The starting design is a nanobody (VHH) modelled against a bacterial four helix bundle protein. Its CDR2 lies over one patch of the target, its CDR3 runs along the helix near the end of the target's chain, and CDR1 reaches toward the other end of the sequence. Every structure and outcome here is a computed prediction, and none has been measured.

Target sequence: MNNDQKSKKFDLEERTLNFAKKIIDLVKILPKNSVNFEHISQIVRSSGSMGANYREANDALGKKDFYMRIKICRKESKETKFWLELILHNNTGLANQIEPLISEASEFIKIFSAILNKVV

Starting nanobody: QVQLVESGGGLVQPGGSLRLSCAASGSDIRFFIMGWYRQAPGEQRESVASMLSSGYTLYADSVKGRFTISRDNAKNTVALQMNSLKPEDTAVYYCHALSASGGGISDYWGQGTQVTVSS

Here is the predicted structure of the unmutated complex.
Amino acid sequence: MNNDQKSKKFDLEERTLNFAKKIIDLVKILPKNSVNFEHISQIVRSSGSMGANYREANDALGKKDFYMRIKICRKESKETKFWLELILHNNTGLANQIEPLISEASEFIKIFSAILNKVV
Amino acid sequence: QVQLVESGGGLVQPGGSLRLSCAASGSDIRFFIMGWYRQAPGEQRESVASMLSSGYTLYADSVKGRFTISRDNAKNTVALQMNSLKPEDTAVYYCHALSASGGGISDYWGQGTQVTVSS
């Protein structure tokens, strides 16, 4: 689908899921060495946890639980950005694939911060 | 680009009800976090209700059980049903939209509608 409705269909559950999928795609093309393997383990966990906790926030038990879940989302987005920067350092030949993911992780940090400031 | 227009404010007796409406134009509000804020004279503006794009709702403790936020996607409107109104609810009520689209965060405010609860 390549129209205005597709560009307006912006759902954080979908966006975080798509991001986690793109992390998996990156993992598939990383060279298999001990440093990359360690970073792969960490980034798969943190990027998946970010999306999972956002889904939990949408079913929160109350305002405190919602706030806690969004804080976790922000923590995981910051951590994912950190792992991506390390992966970029160790795999500069894949910069074209990695840098857009760093940019998206930065956007998630801003988004979750704004939710914490404006919703509660 | 996004414009929000509130309506439905007025004068009501304690214990009464009002329904505020916020008409949005310029973008589809399904993908926004929508909210209602209020500001009494001399007070800071405070959030009273929010609705995430998912439909999940949050309320200030002072209005929980009395106020209900709702959304009509076909009309591109958000509403605040206010029941069991108290004099303390007297304020200007503002519609708010938070967009998380693209490369930034944008928030939009309506001009406000006066609610007065008085004997």

Numbering is sequential along each chain, with no antibody scheme. At the outset, the binder's L52, Y56 and L58 surround the target's F66. The binder's L98 rests against target A114 and I115, while its Y37, H96 and D107 meet target K118. Each step makes one or more swaps in the binder and is compared with the reference, the best design up to that point.

## Step 1: position 56

Is Y56K, in CDR2, likely to strengthen binding? No, it is probably neutral. The tyrosine lies against target N58, A60 and F66 and hydrogen bonds to the backbone of A60. Lysine gives up the packing but keeps a bond to that backbone, which may be the more useful contact. The starting design remains the reference.

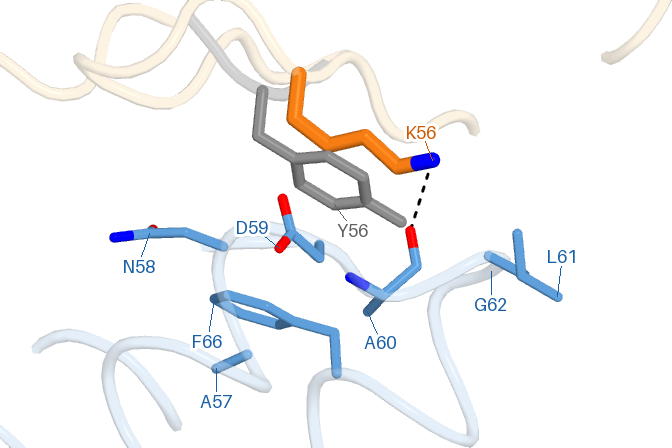
Y56K near target N58, A60 and F66, with the old side chain in gray, the new one in orange and target residues in blue. Dashes in these pictures mark polar contacts in a single prediction; the text counts only contacts that most of the models share.

## Step 2: positions 58, 98 and 107

Is the variant with L58I in CDR2 and L98I and D107E in CDR3 predicted to bind more strongly or more weakly than the reference? More weakly. Binder I58 leaves target K63 for V119 and V120, and binder I98 leaves target A114 and I115 for K118. The new glutamate keeps the salt bridge to target K118. Either isoleucine might fit poorly, but this step cannot separate them, and all three swaps are dropped.

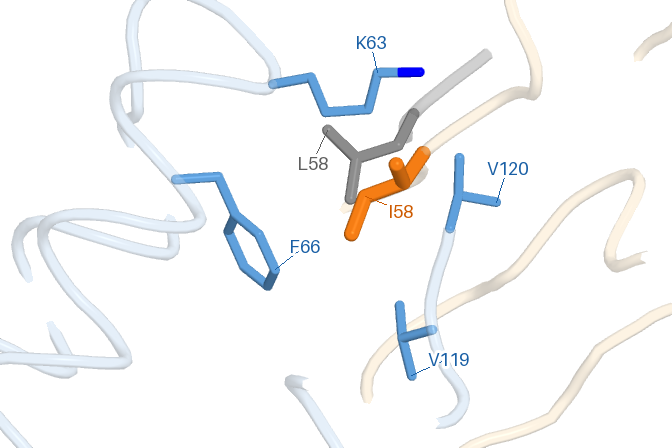
L58I beside target K63, F66, V119 and V120.

## Step 3: position 52

True or false: the CDR2 swap L52M is predicted to favor binding. True, and by a large margin. Leucine touches target N58 and F66, whereas methionine keeps F66 and trades N58 for Y54 and V119. Its longer, flexible, unbranched side chain probably reaches better into this hydrophobic patch. The backbone of binder G103 also gains a hydrogen bond to target R15. L52M enters the reference.

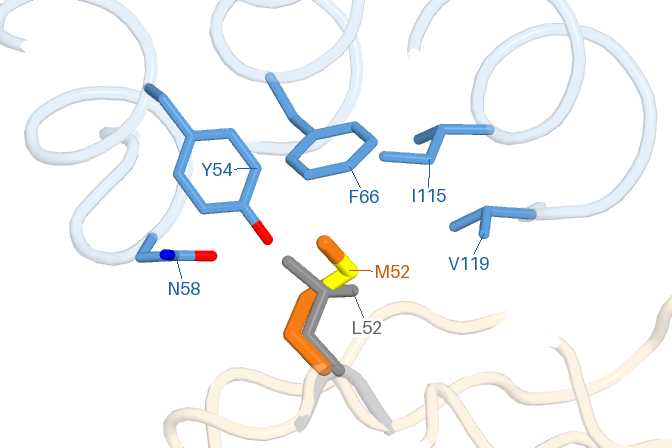
L52M among target Y54, N58, F66 and V119.

## Step 4: position 102

Does G102R, in CDR3, leave predicted binding increased, decreased or unchanged? About unchanged. Neither glycine nor arginine holds a steady contact with the target, so the added charge has no evident partner. Binder Y37 loses its packing with target K118 and binder G103 its bond to target R15, at little apparent cost. The swap is not kept.

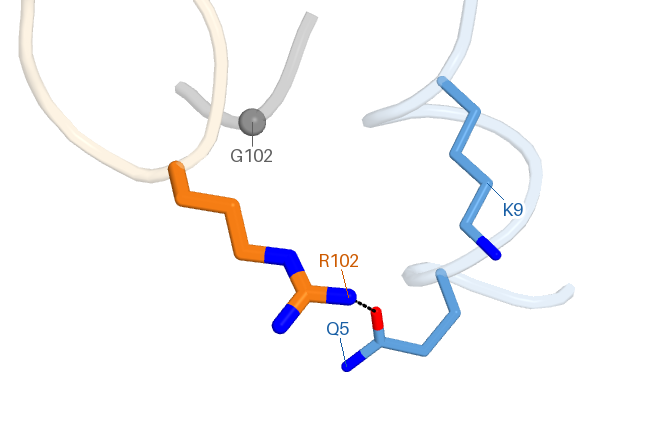
G102R with target Q5 and K9.

## Step 5: position 98

Is L98F, in CDR3, likely to strengthen binding? No, it probably weakens it. Leucine covers target A114 and I115, while phenylalanine keeps A114 but turns from I115 to K118. The ring may be too broad to settle on this hydrophobic stretch of helix. The reference keeps its leucine.

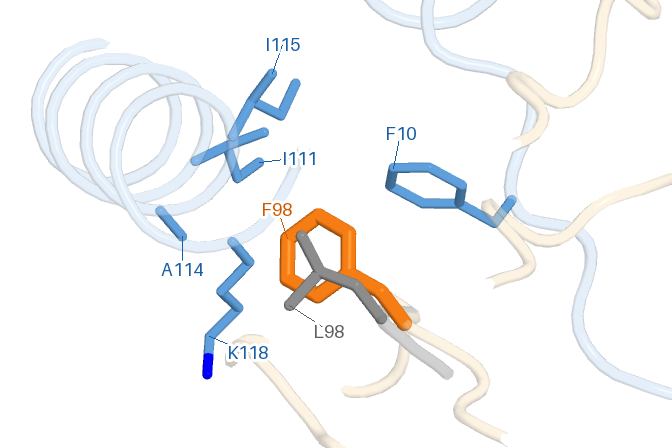
L98F beside target A114, I115 and K118.

## Step 6: position 58

Is the CDR2 variant L58F expected to be a stronger or weaker binder than the reference? Much weaker, so it is discarded. Phenylalanine retains leucine's contacts with target K63, F66 and V119 and even adds V120. Around it, however, binder S50 loses its hydrogen bond to the backbone of target V120, and binder Y56 comes away from target N58. The larger side chain seems to gain its contact by disturbing its neighbors.

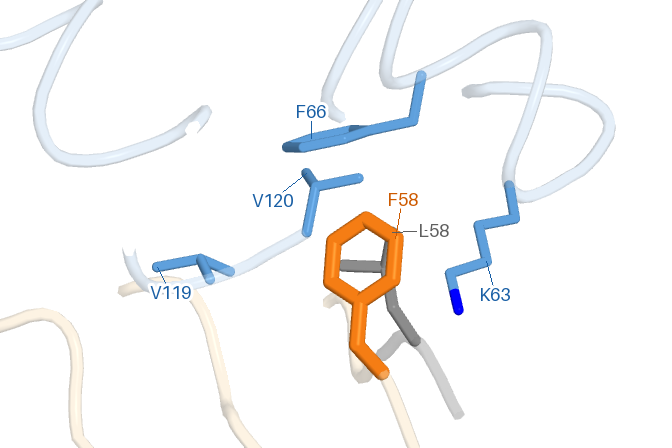
L58F among target K63, F66, V119 and V120.

## Step 7: position 98

True or false: L98I on its own would favor binding in the model. False; it is predicted to disfavor it and is not kept. As in step 2, isoleucine abandons target A114 and I115 for K118. It is the same size as leucine but branches closer to the backbone, so shape appears to matter here. Like phenylalanine, it fails to hold target I115.

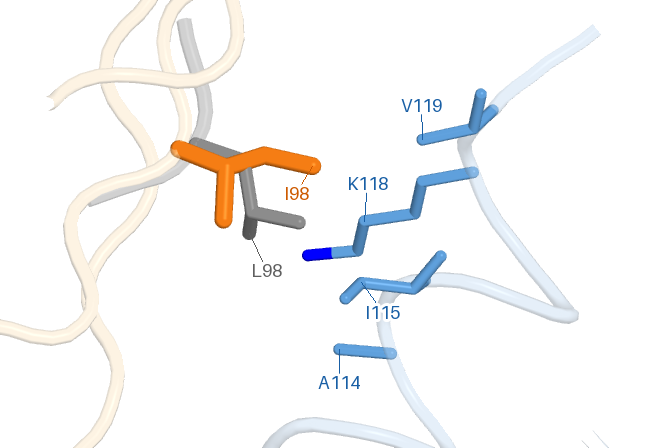
L98I with target A114, I115 and K118.

## Step 8: position 104

Is the computed effect of G104V, in CDR3, an increase in binding, a decrease or no change? An increase. Glycine only grazes target E107, but valine sits against it. New hydrogen bonds link the backbone of binder I105 to target E107, and the backbones of binder S101 and target F10. Valine is less flexible than glycine and may steady the loop while adding surface. G104V joins L52M in the reference.

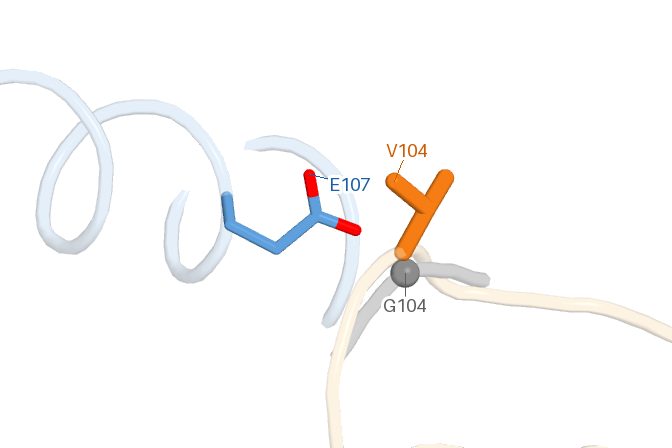
G104V next to target E107.

## Step 9: positions 50, 98 and 107

Are S50P in CDR2, L98I and D107S together likely to strengthen binding? No, they probably weaken it greatly. Proline still touches target V119 but lacks serine's hydroxyl and loses the bond to the backbone of V120. Binder I98 again leaves target A114 and I115, and binder S107 cannot form aspartate's salt bridge with target K118. Only L98I is known to be unfavorable alone, though both lost polar links may add to the cost. None is kept.

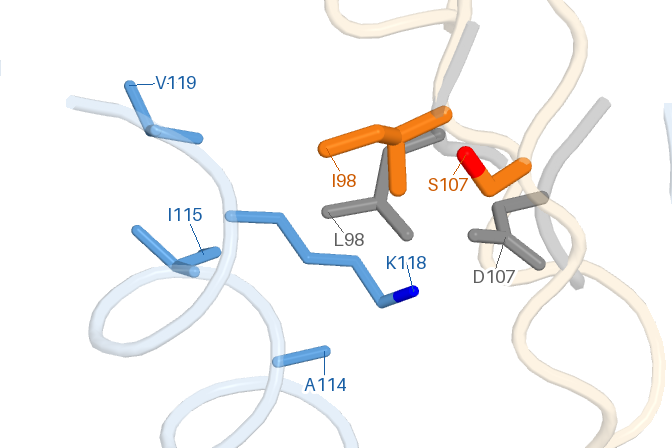
L98I and D107S near target A114, I115, K118 and V119.

## Step 10: positions 56, 101 and 104

Should Y56F in CDR2, with S101L and V104Y in CDR3, make a stronger or weaker binder in the model? A weaker one. Without its hydroxyl, binder F56 loses the bond to the backbone of target A60, along with contact with D59. Binder L101 touches target K9 and no longer bonds to F10. Binder Y104 still meets target E107, but the bond from binder I105 to that residue goes. Lost hydrogen bonds are a plausible cause, with no single swap to blame. The reference stands.

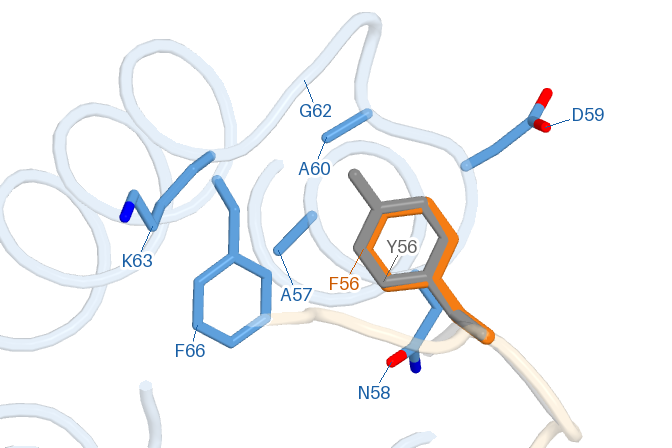
Y56F near target N58, D59, A60 and F66.

## Step 11: position 100

True or false: relative to the reference, the CDR3 swap A100I is expected to favor binding. False; it is expected to disfavor it. Isoleucine keeps alanine's contact with target I111 and its backbone bond to R15, and adds L12. Yet binder S101 and G103 lose their backbone bonds to target F10 and R15, suggesting that this much bulk displaces the loop. The swap is set aside.

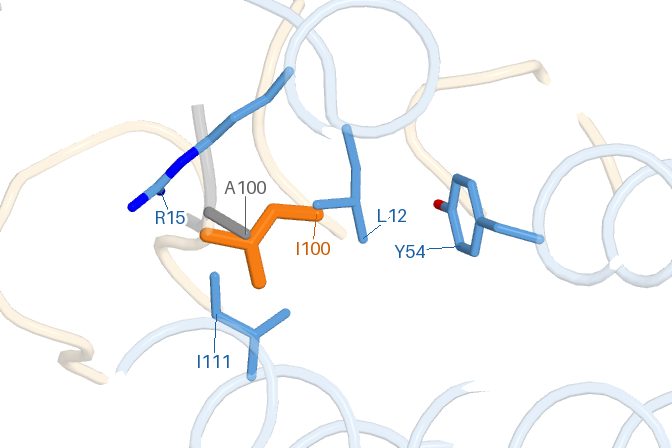
A100I among target L12, R15 and I111.

## Step 12: position 105

Does I105Y, in CDR3, raise, lower or preserve predicted binding? It lowers it, and isoleucine stays. Tyrosine keeps the backbone bond to target E107 and the contact with I111, and spreads onto K110 and A114. Binder S101 loses its bond to target F10. The ring may strain the loop, but the contacts do not clearly explain the result.

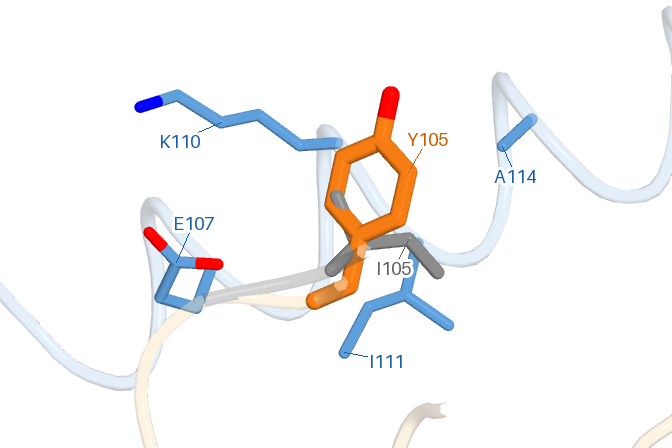
I105Y along target E107, K110, I111 and A114.

## Step 13: position 102

With V104 now in the binder, is G102R likely to strengthen binding? No, it is probably neutral again. Arginine, like glycine, only brushes target R15. Binder S101 exchanges its bond to target F10 for contact with D11, so that bond appears dispensable. The reference is unchanged.

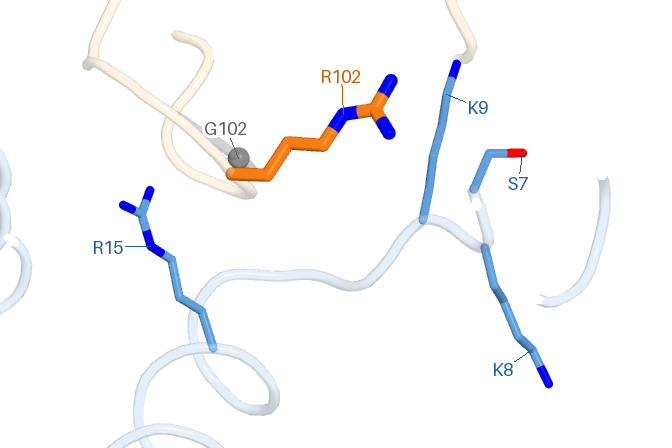
G102R near target S7, K8, K9 and R15.

## Step 14: positions 58, 104 and 107

Is the variant carrying L58I, V104G and D107E predicted to be stronger or weaker than the reference? Weaker. Binder I58 keeps target K63 and F66, and the new glutamate still pairs with target K118. Glycine, though, has only faint contact with target E107 and R15, and binder S50, Y59 and S101 lose hydrogen bonds to the target. Undoing the gain of step 8 could account for the decline, but the other swaps may contribute. All three are dropped.

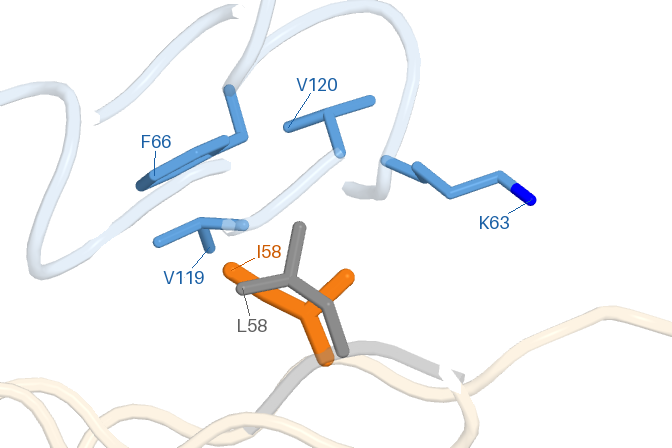
L58I with target K63, F66, V119 and V120.

## Step 15: positions 50, 54 and 58

True or false: S50L, S54E and L58Y, all in CDR2, would favor binding in the model. False; they are predicted to disfavor it severely. In the reference, binder S50 meets target V119 and V120, binder S54 meets target N58, and binder L58 meets target K63 and F66. The variant cannot be placed reliably on the target, so its contacts are unknown. Every swap enlarges a side chain, making crowding a reasonable guess. None is carried forward.

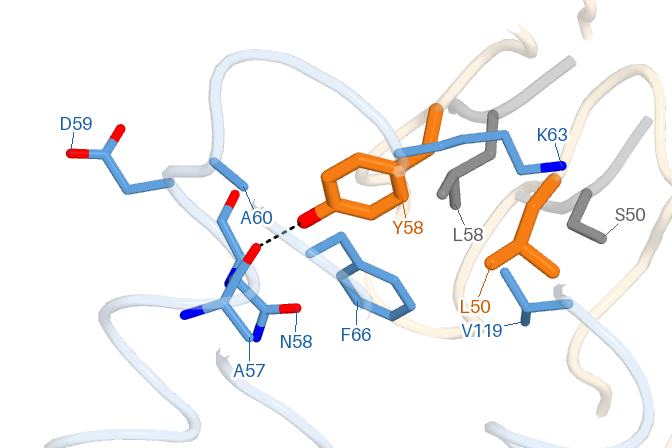
L58Y and S50L near target N58, K63, F66 and V119.

## Step 16: positions 100, 102 and 105

With A100V, G102L and I105V in CDR3, is predicted binding increased, decreased or unchanged? Increased. Binder V100 adds target L12 while keeping I111 and the backbone bond to R15. Unlike the larger isoleucine of step 11, it leaves binder G103 bonded to R15 too. Binder L102 gives target F10 a hydrophobic partner where glycine offered none. Binder V105 keeps target E107 and I111 and adds K110. The credit belongs to the set, and all three enter the reference.

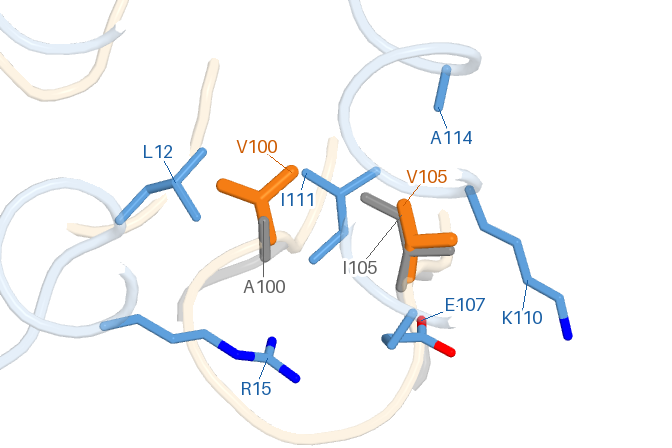
I105V and A100V near target L12, R15, K110 and I111.

## Step 17: positions 58, 102 and 105

Are L58A, L102I and V105I likely to strengthen binding? No, they probably weaken it sharply and are not kept. Binder I102 and I105 preserve their predecessors' contacts with target F10, E107, K110 and I111. Alanine, however, loses target K63 and F66 and just skims V120. Binder Y56 also loses its bond to target A60, and binder L98 comes off target A114 and I115. The space left by L58A is the likeliest cause, although that swap is not tested alone.

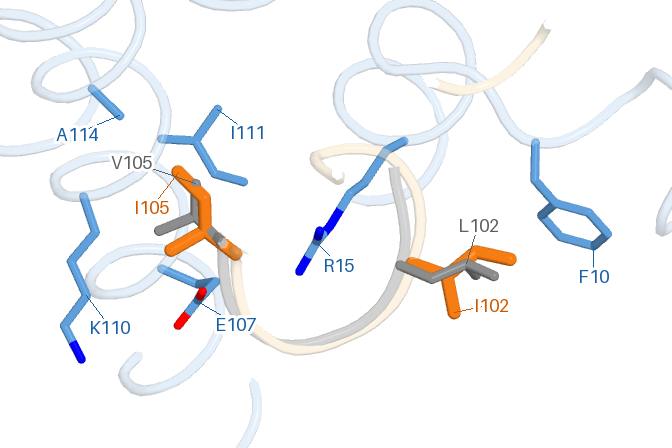
V105I and L102I near target F10, E107, K110 and I111.

## Step 18: position 104

Is V104G alone expected to give a stronger or weaker binder than the reference? A weaker one. Valine's contact with target E107 dwindles to a light touch, and binder V105 loses its backbone bond to the same residue. This mirrors step 8 and supports the idea that valine holds the loop in place. Valine stays.

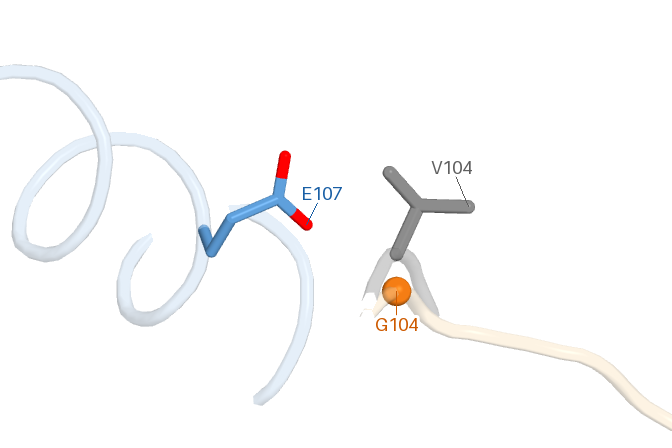
V104G beside target E107.

## The resulting design

The best design overall comes from step 16 and carries L52M, A100V, G102L, G104V and I105V. It is predicted to bind far better than the starting design, and its interface is modelled with confidence.

Final nanobody: QVQLVESGGGLVQPGGSLRLSCAASGSDIRFFIMGWYRQAPGEQRESVASMMSSGYTLYADSVKGRFTISRDNAKNTVALQMNSLKPEDTAVYYCHALSVSLGVVSDYWGQGTQVTVSS

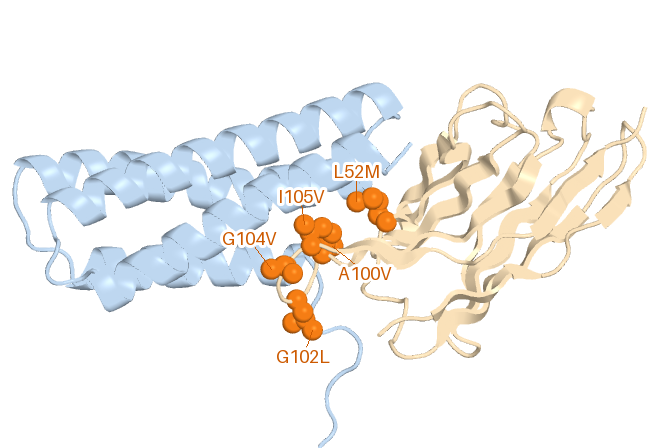
The whole final complex, with the target in pale blue, the binder in pale orange and side chains that differ from the start as orange spheres.

## What this target wants

Around the target's Y54 and F66, the predictions favor a flexible hydrophobic side chain at binder position 52, where methionine gives the largest gain. They favor leucine at binder position 58, against target K63 and F66, and at 98, against target A114 and I115. Phenylalanine does worse at both, as does isoleucine at 98.

Along CDR3, the predictions favor modest aliphatic side chains. Valine at binder position 104, against target E107, has the clearest support. Valines at 100 and 105, both on target I111, and leucine at 102, on target F10, are supported as a group. Arginine at 102 brings no predicted benefit.

The favored designs also keep polar links from binder S50 to the backbone of target V120, from position 56 to the backbone of target A60, and from binder D107 to target K118, though no swap tests their removal in isolation. The predictions argue against glycine at 104, isoleucine at 100, tyrosine at 105 and enlarging several CDR2 residues at once. Extra contact is a poor guide on this target when it comes at the expense of the neighbors' fit.